User: The target is a bacterial dipeptidyl-peptidase SH3 domain-containing protein from Sphingomonadales.

Target sequence: MTGPMKIADPAHTPVRGDLAHIRLAGRYFVPHYAVPALHRVGPGGAQLLSSGRSDAETLAELAEGSLFEVLDIAGGTAWGQAGGEDGPVGYVPLEQLRPEA

Starting minibinder: HHNYGVRIWLYLEEETKAARVYLVRWRYIDRRGRRRRGRPFFIKPLAGTHSEREIKDYFRGMINEWLDENQ

All structures and binding changes here are computed predictions, not laboratory measurements.

In the binder's fourth strand, Phe42 rests against target His32 and shares a backbone hydrogen bond with target Tyr33, while Ile43 touches target Val35. What's the verdict on F42A with I43K?

Expert: Unfavorable, with weaker predicted binding, so the starting design remains the reference. The mutant has no reliable placement on the target. Removing an aromatic ring or putting a charge beside a valine could each hurt, but their effects can't be separated here.

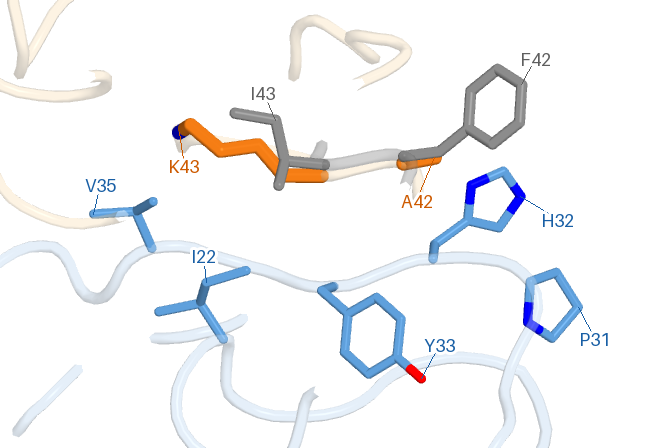
F42A and I43K near target His32, Tyr33 and Val35, with old side chains gray, new ones orange and target residues blue. The close-ups each come from a single predicted structure, whose polar contacts are dashed; the description keeps to bonds found in a majority of the models.

User: Binder Leu46, in a loop, contacts target Ile73. Does L46W push affinity up or down?

Expert: Down, by the prediction, and the bound arrangement becomes uncertain. Tryptophan may be too bulky for the space leucine occupies.

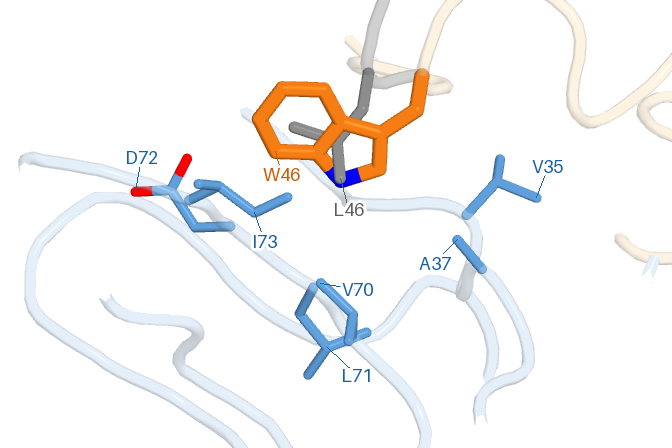
L46W near target Val70, Asp72 and Ile73.

User: In the same loop, binder Pro45 lies against target Val35. Judge the P45V mutant: does binding drop?

Expert: No, it's predicted to hold steady. Valine keeps that contact. Binder Lys44 gains a backbone hydrogen bond with target Val35 and a salt bridge with target Asp72 but leaves target His32, while binder Leu46 reaches target Val70. These shifts bring no net advantage, and Pro45 stays.

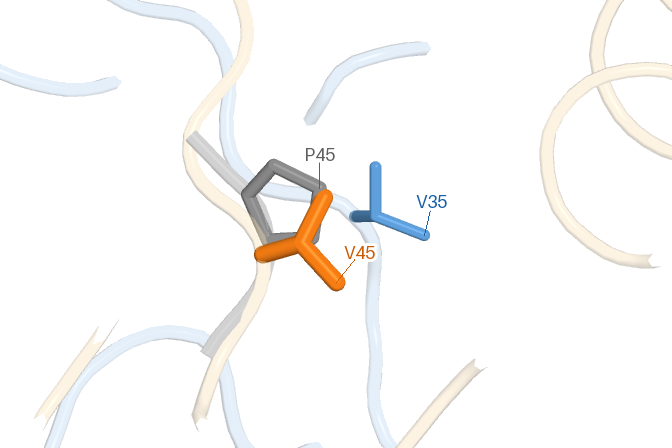
P45V beside target Val35.

User: Met62, in the binder's helix, touches target Ile22 and Arg23. What's the binding verdict on M62Y?

Expert: Favorable: stronger predicted binding, making this mutant the reference. Tyrosine keeps both contacts and adds target His21, probably because its broad ring covers more of this patch. Elsewhere, binder Ile55 and Tyr58 now meet target Val35, and binder Trp66 meets target Gly26.

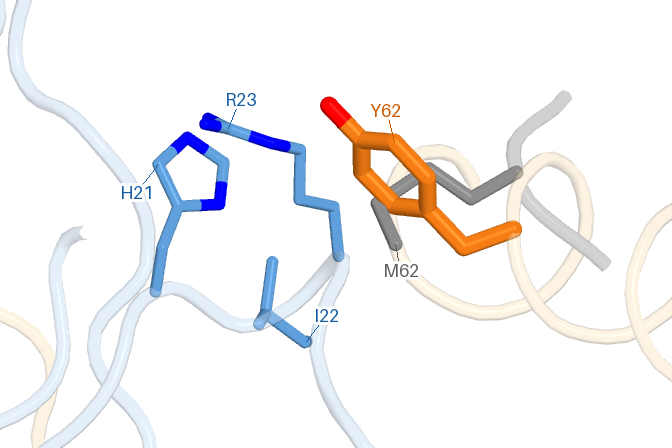
M62Y beside target His21, Ile22 and Arg23.

User: Val21, in the binder's second strand, contacts target His32, and Tyr58, in its helix, contacts target Val35 and Pro36. Is V21A with Y58G an upgrade or a downgrade?

Expert: A predicted downgrade. Alanine only grazes His32, and glycine makes no lasting target contact. Binder Phe41 gains contact with target Ile22, while binder Trp66 loses target Gly26. Reduced packing or glycine's tendency to loosen a helix could be responsible, though neither substitution can be singled out.

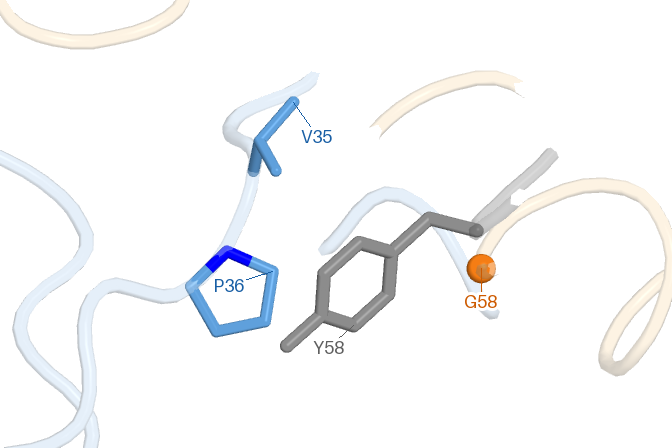
Y58G near target Val35 and Pro36.

User: Binder Tyr62 lies across target His21, Ile22 and Arg23. Is binding lost with Y62R?

Expert: Yes, predicted binding declines sharply, and no dependable complex emerges. Methionine and tyrosine both offer uncharged packing surface, whereas arginine brings a positive charge that target Arg23 may repel.

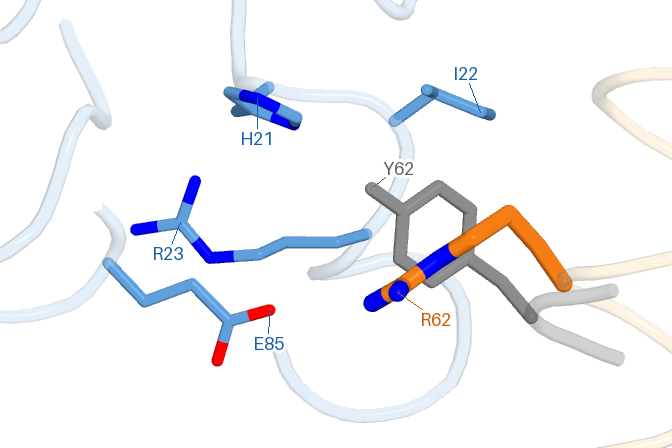
Y62R with target His21, Ile22, Arg23 and Glu85.

User: Binder His50, in a loop, touches target Val35 and Ala37 and hydrogen-bonds to the backbone of target Pro36. What's the verdict on H50M?

Expert: Unfavorable, with much weaker predicted binding and no clear docking position. Methionine's side chain can pack but cannot donate a hydrogen bond, which likely matters here.

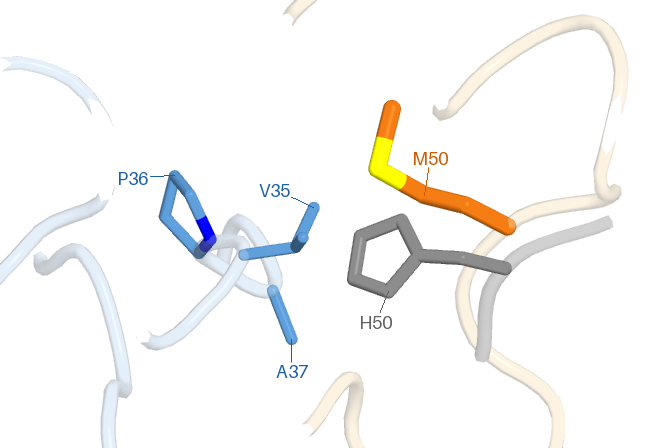
H50M beside target Val35, Pro36 and Ala37.

User: At that same histidine, does H50V push affinity up or down?

Expert: Far down, as modelled, with the binder's placement unresolved. Valine is short and nonpolar, so it would give up both reach and the bond to target Pro36.

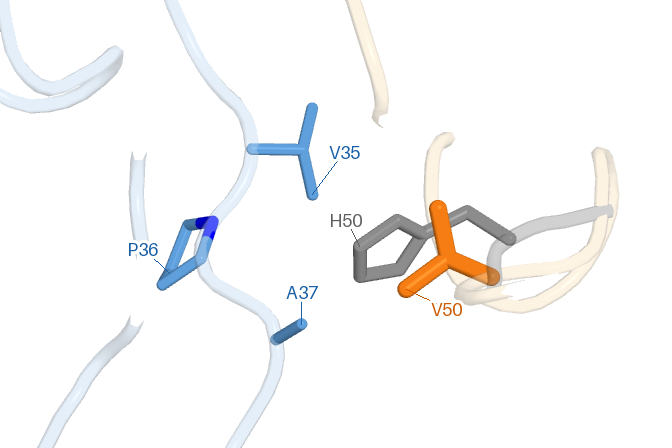
H50V near target Val35, Pro36 and Ala37.

User: Judge the H50W mutant: does binding drop?

Expert: Yes, it's predicted to drop steeply, again without a trustworthy complex. Tryptophan has a ring and a hydrogen-bond donor, but it is larger and holds that donor elsewhere. Together, these mutants suggest the site needs histidine's particular size and bonding geometry.

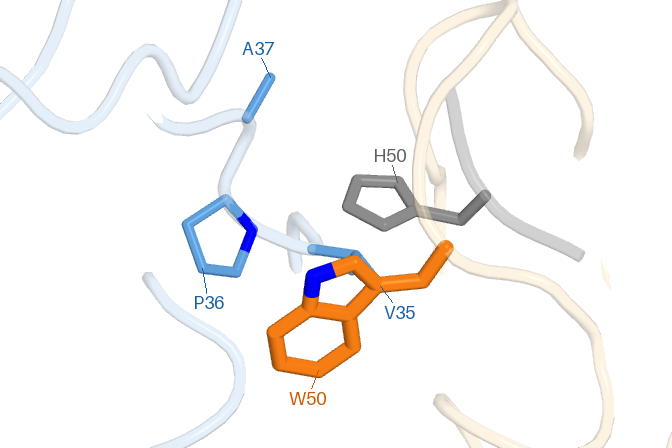
H50W with target Val35, Pro36 and Ala37.

User: Ile55, in the binder's helix, leans on target Val35. What's the binding verdict on I55Y?

Expert: Unfavorable: weaker computed binding. Tyrosine still touches Val35, but binder His50 loses both its own contact with that residue and its hydrogen bond to target Pro36. The larger ring seems to crowd the histidine out of position.

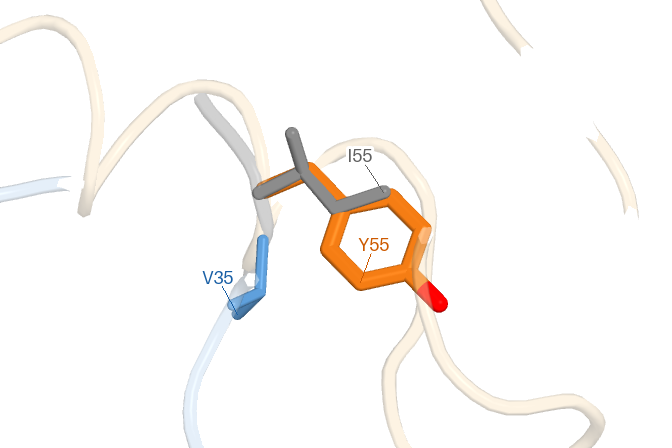
I55Y beside target Val35.

User: Binder Tyr58 sits against target Val35 and Pro36. Is Y58I an upgrade or a downgrade?

Expert: A large predicted upgrade, and it becomes the reference. Yet isoleucine only brushes target Ile22 and Val35. Binder Phe42 loses its packing with target His32, binder Trp66 leaves target Gly26, and binder Glu65 approaches the like-charged target Glu85. These contacts don't explain the gain. Possibly a compact hydrophobic side chain lets the helix settle better.

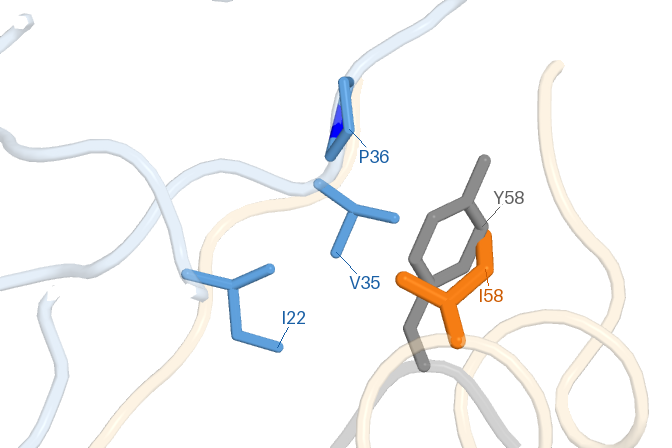
Y58I near target Ile22, Val35 and Pro36.

User: In the binder's loops, Arg39 touches target Phe29, while Lys44 touches target His32 and shares a backbone hydrogen bond with target Tyr33. Is binding lost with R39M plus K44G?

Expert: Yes, expected binding declines greatly, and the complex is too uncertain to show new contacts. The pair removes two positive charges, and glycine may loosen the backbone that pairs with Tyr33. Either substitution, or both, could be responsible.

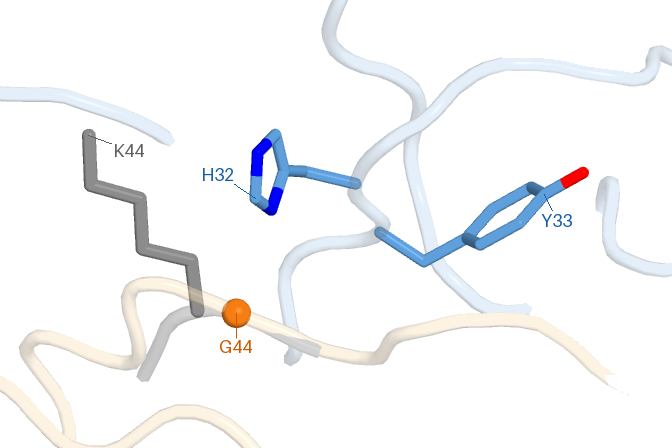
K44G beside target His32 and Tyr33.

User: Trp66, in the binder's helix, just skims target Arg27. What's the verdict on W66M?

Expert: Neutral. Predicted binding is about the same. Methionine makes fuller contact with Arg27, but that apparently adds little, and the reference keeps Trp66.

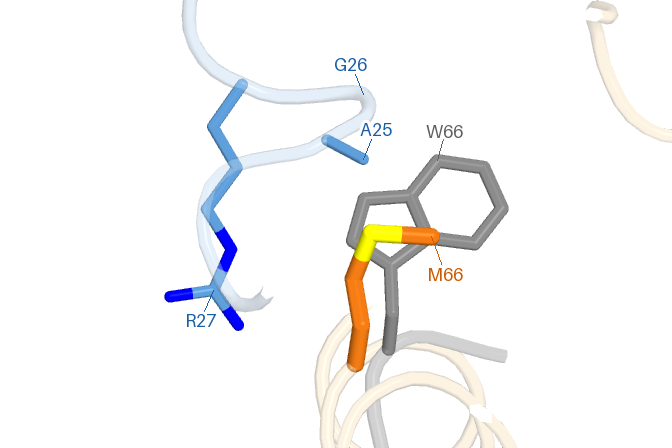
W66M near target Ala25, Gly26 and Arg27.

User: Binder Phe59, also in the helix, contacts target Ile22. Does F59L push affinity up or down?

Expert: Up, according to the prediction, and the substitution joins the reference. Leucine retains the Ile22 contact. Binder Phe42 regains target His32, while binder Phe41 and Ile43 lose contact with target Ala25 and Tyr33, respectively. The smaller side chain may fit against Ile22 more comfortably, letting the strand adjust.

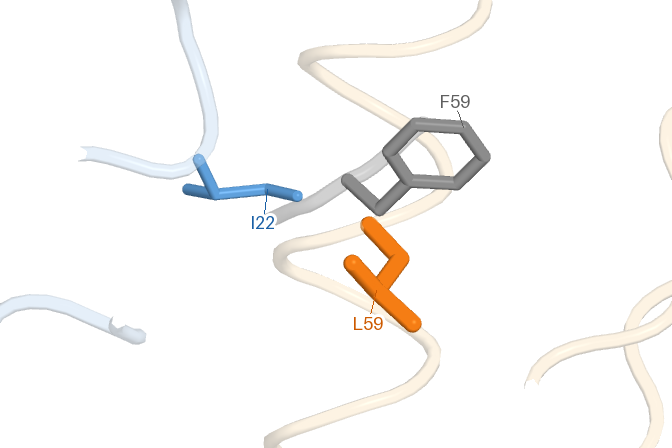
F59L beside target Ile22.

User: Binder Val21 rests on target His32. Judge the V21R mutant: does binding drop?

Expert: Yes, modelled binding drops. Arginine still touches His32, so the contacts offer no clear cause. A flexible, charged side chain may suit this spot less well than valine, which also favors strands.

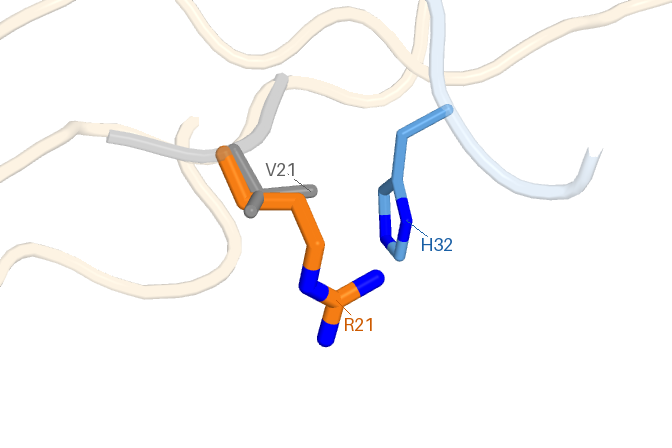
V21R beside target His32.

User: Binder Phe42 touches target His32 and pairs through its backbone with target Tyr33. What's the binding verdict on F42R?

Expert: Indifferent: no real change is predicted, so the reference stands. Arginine preserves both interactions. Its long side chain can apparently lie against His32 in place of the ring, and the hydrogen bond uses only backbone atoms.

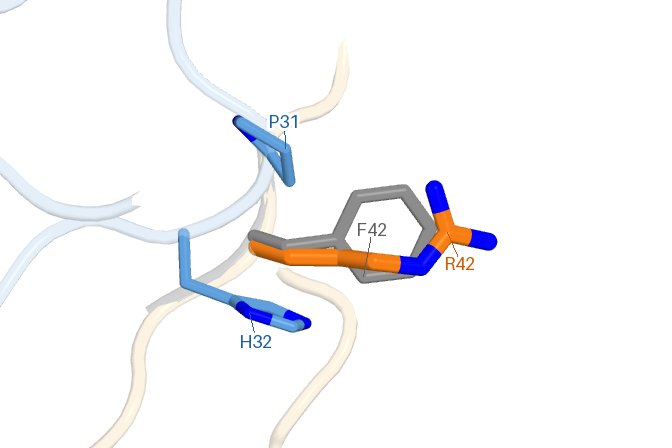
F42R near target Pro31 and His32.

User: Binder Val21 and Phe42 both contact target His32. Is V21Y with F42R an upgrade or a downgrade?

Expert: A predicted upgrade, and both substitutions enter the reference. Both new side chains touch His32, and the backbone bond to target Tyr33 persists. Binder Lys44 adds contact with target Leu19 and a salt bridge to target Asp72. Since F42R alone is neutral, tyrosine appears to supply the gain, at least alongside arginine, perhaps by offering His32 a broader surface.

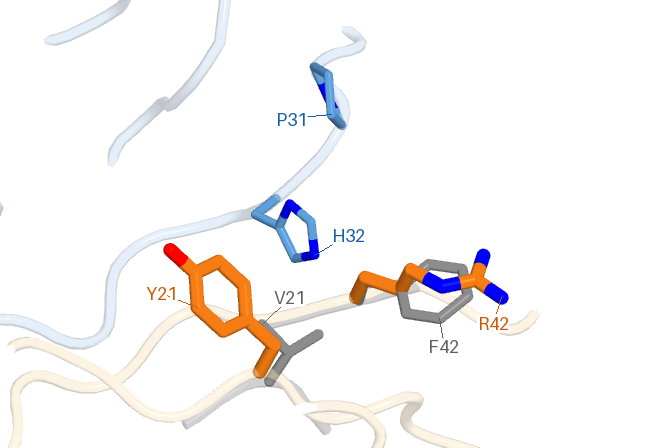
V21Y and F42R near target Pro31 and His32.

User: Binder Lys44 now touches target Leu19 and His32, pairs with the backbone of target Tyr33 and forms a salt bridge with target Asp72. Is binding lost with K44I?

Expert: Yes, predicted binding declines sharply. Isoleucine keeps the His32 contact and the backbone bond but loses Leu19 and the salt bridge, suggesting that lysine's reach and charge matter. The bridge may not be the whole explanation, since it also appears in P45V without a net benefit.

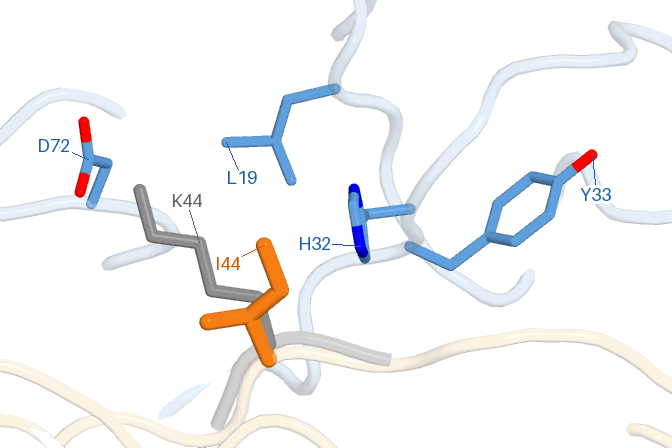
K44I among target Leu19, His32, Tyr33 and Asp72.

User: Which design ranks best overall?

Expert: The one carrying V21Y, F42R, Y58I, F59L and M62Y. It is predicted to bind far better than the starting design, with a confidently modelled interface.

Its sequence: HHNYGVRIWLYLEEETKAARYYLVRWRYIDRRGRRRRGRPFRIKPLAGTHSEREIKDILRGYINEWLDENQ

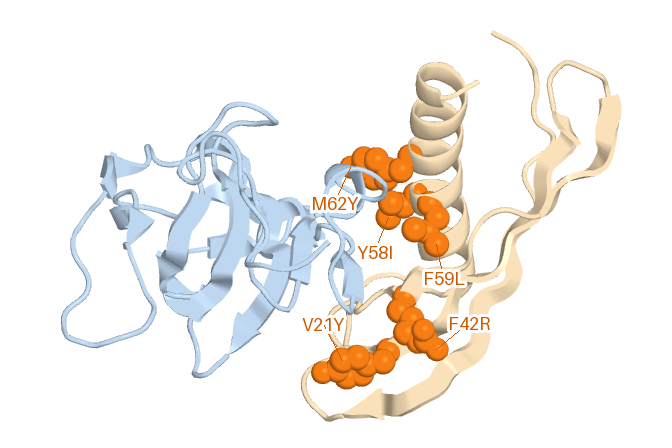
The whole final complex, with the target pale blue, the binder pale orange and side chains that differ from the start as orange spheres.

User: What does this target want from a binder?

Expert: The predictions favor a strand and adjoining loop that pair with the backbone of target Tyr33 through binder positions 42 and 44. Around target His32, they favor tyrosine at binder position 21, together with arginine at 42, where phenylalanine does about as well when 21 is valine. Position 44 is best as the long, positive lysine, reaching target Leu19 and Asp72. Binder Phe41, Ile43, Pro45 and Leu46 add nonpolar contact across target Ile22, Tyr33, Val35 and Ile73, and binder His50 hydrogen-bonds to target Pro36.

Along the binder's helix, the preference is for medium-sized hydrophobic side chains at 55, 58 and 59, near target Val35 and Ile22, and for tyrosine at 62, spanning target His21 to Arg23.

The predictions argue against replacing binder His50 or Lys44, placing large rings at 46, 55, 58 or 59, or putting arginine at 21 or 62. Shrinking 21, 42 or 58 to alanine or glycine, or adding charge at 43, also looks risky, though that evidence comes only from paired substitutions.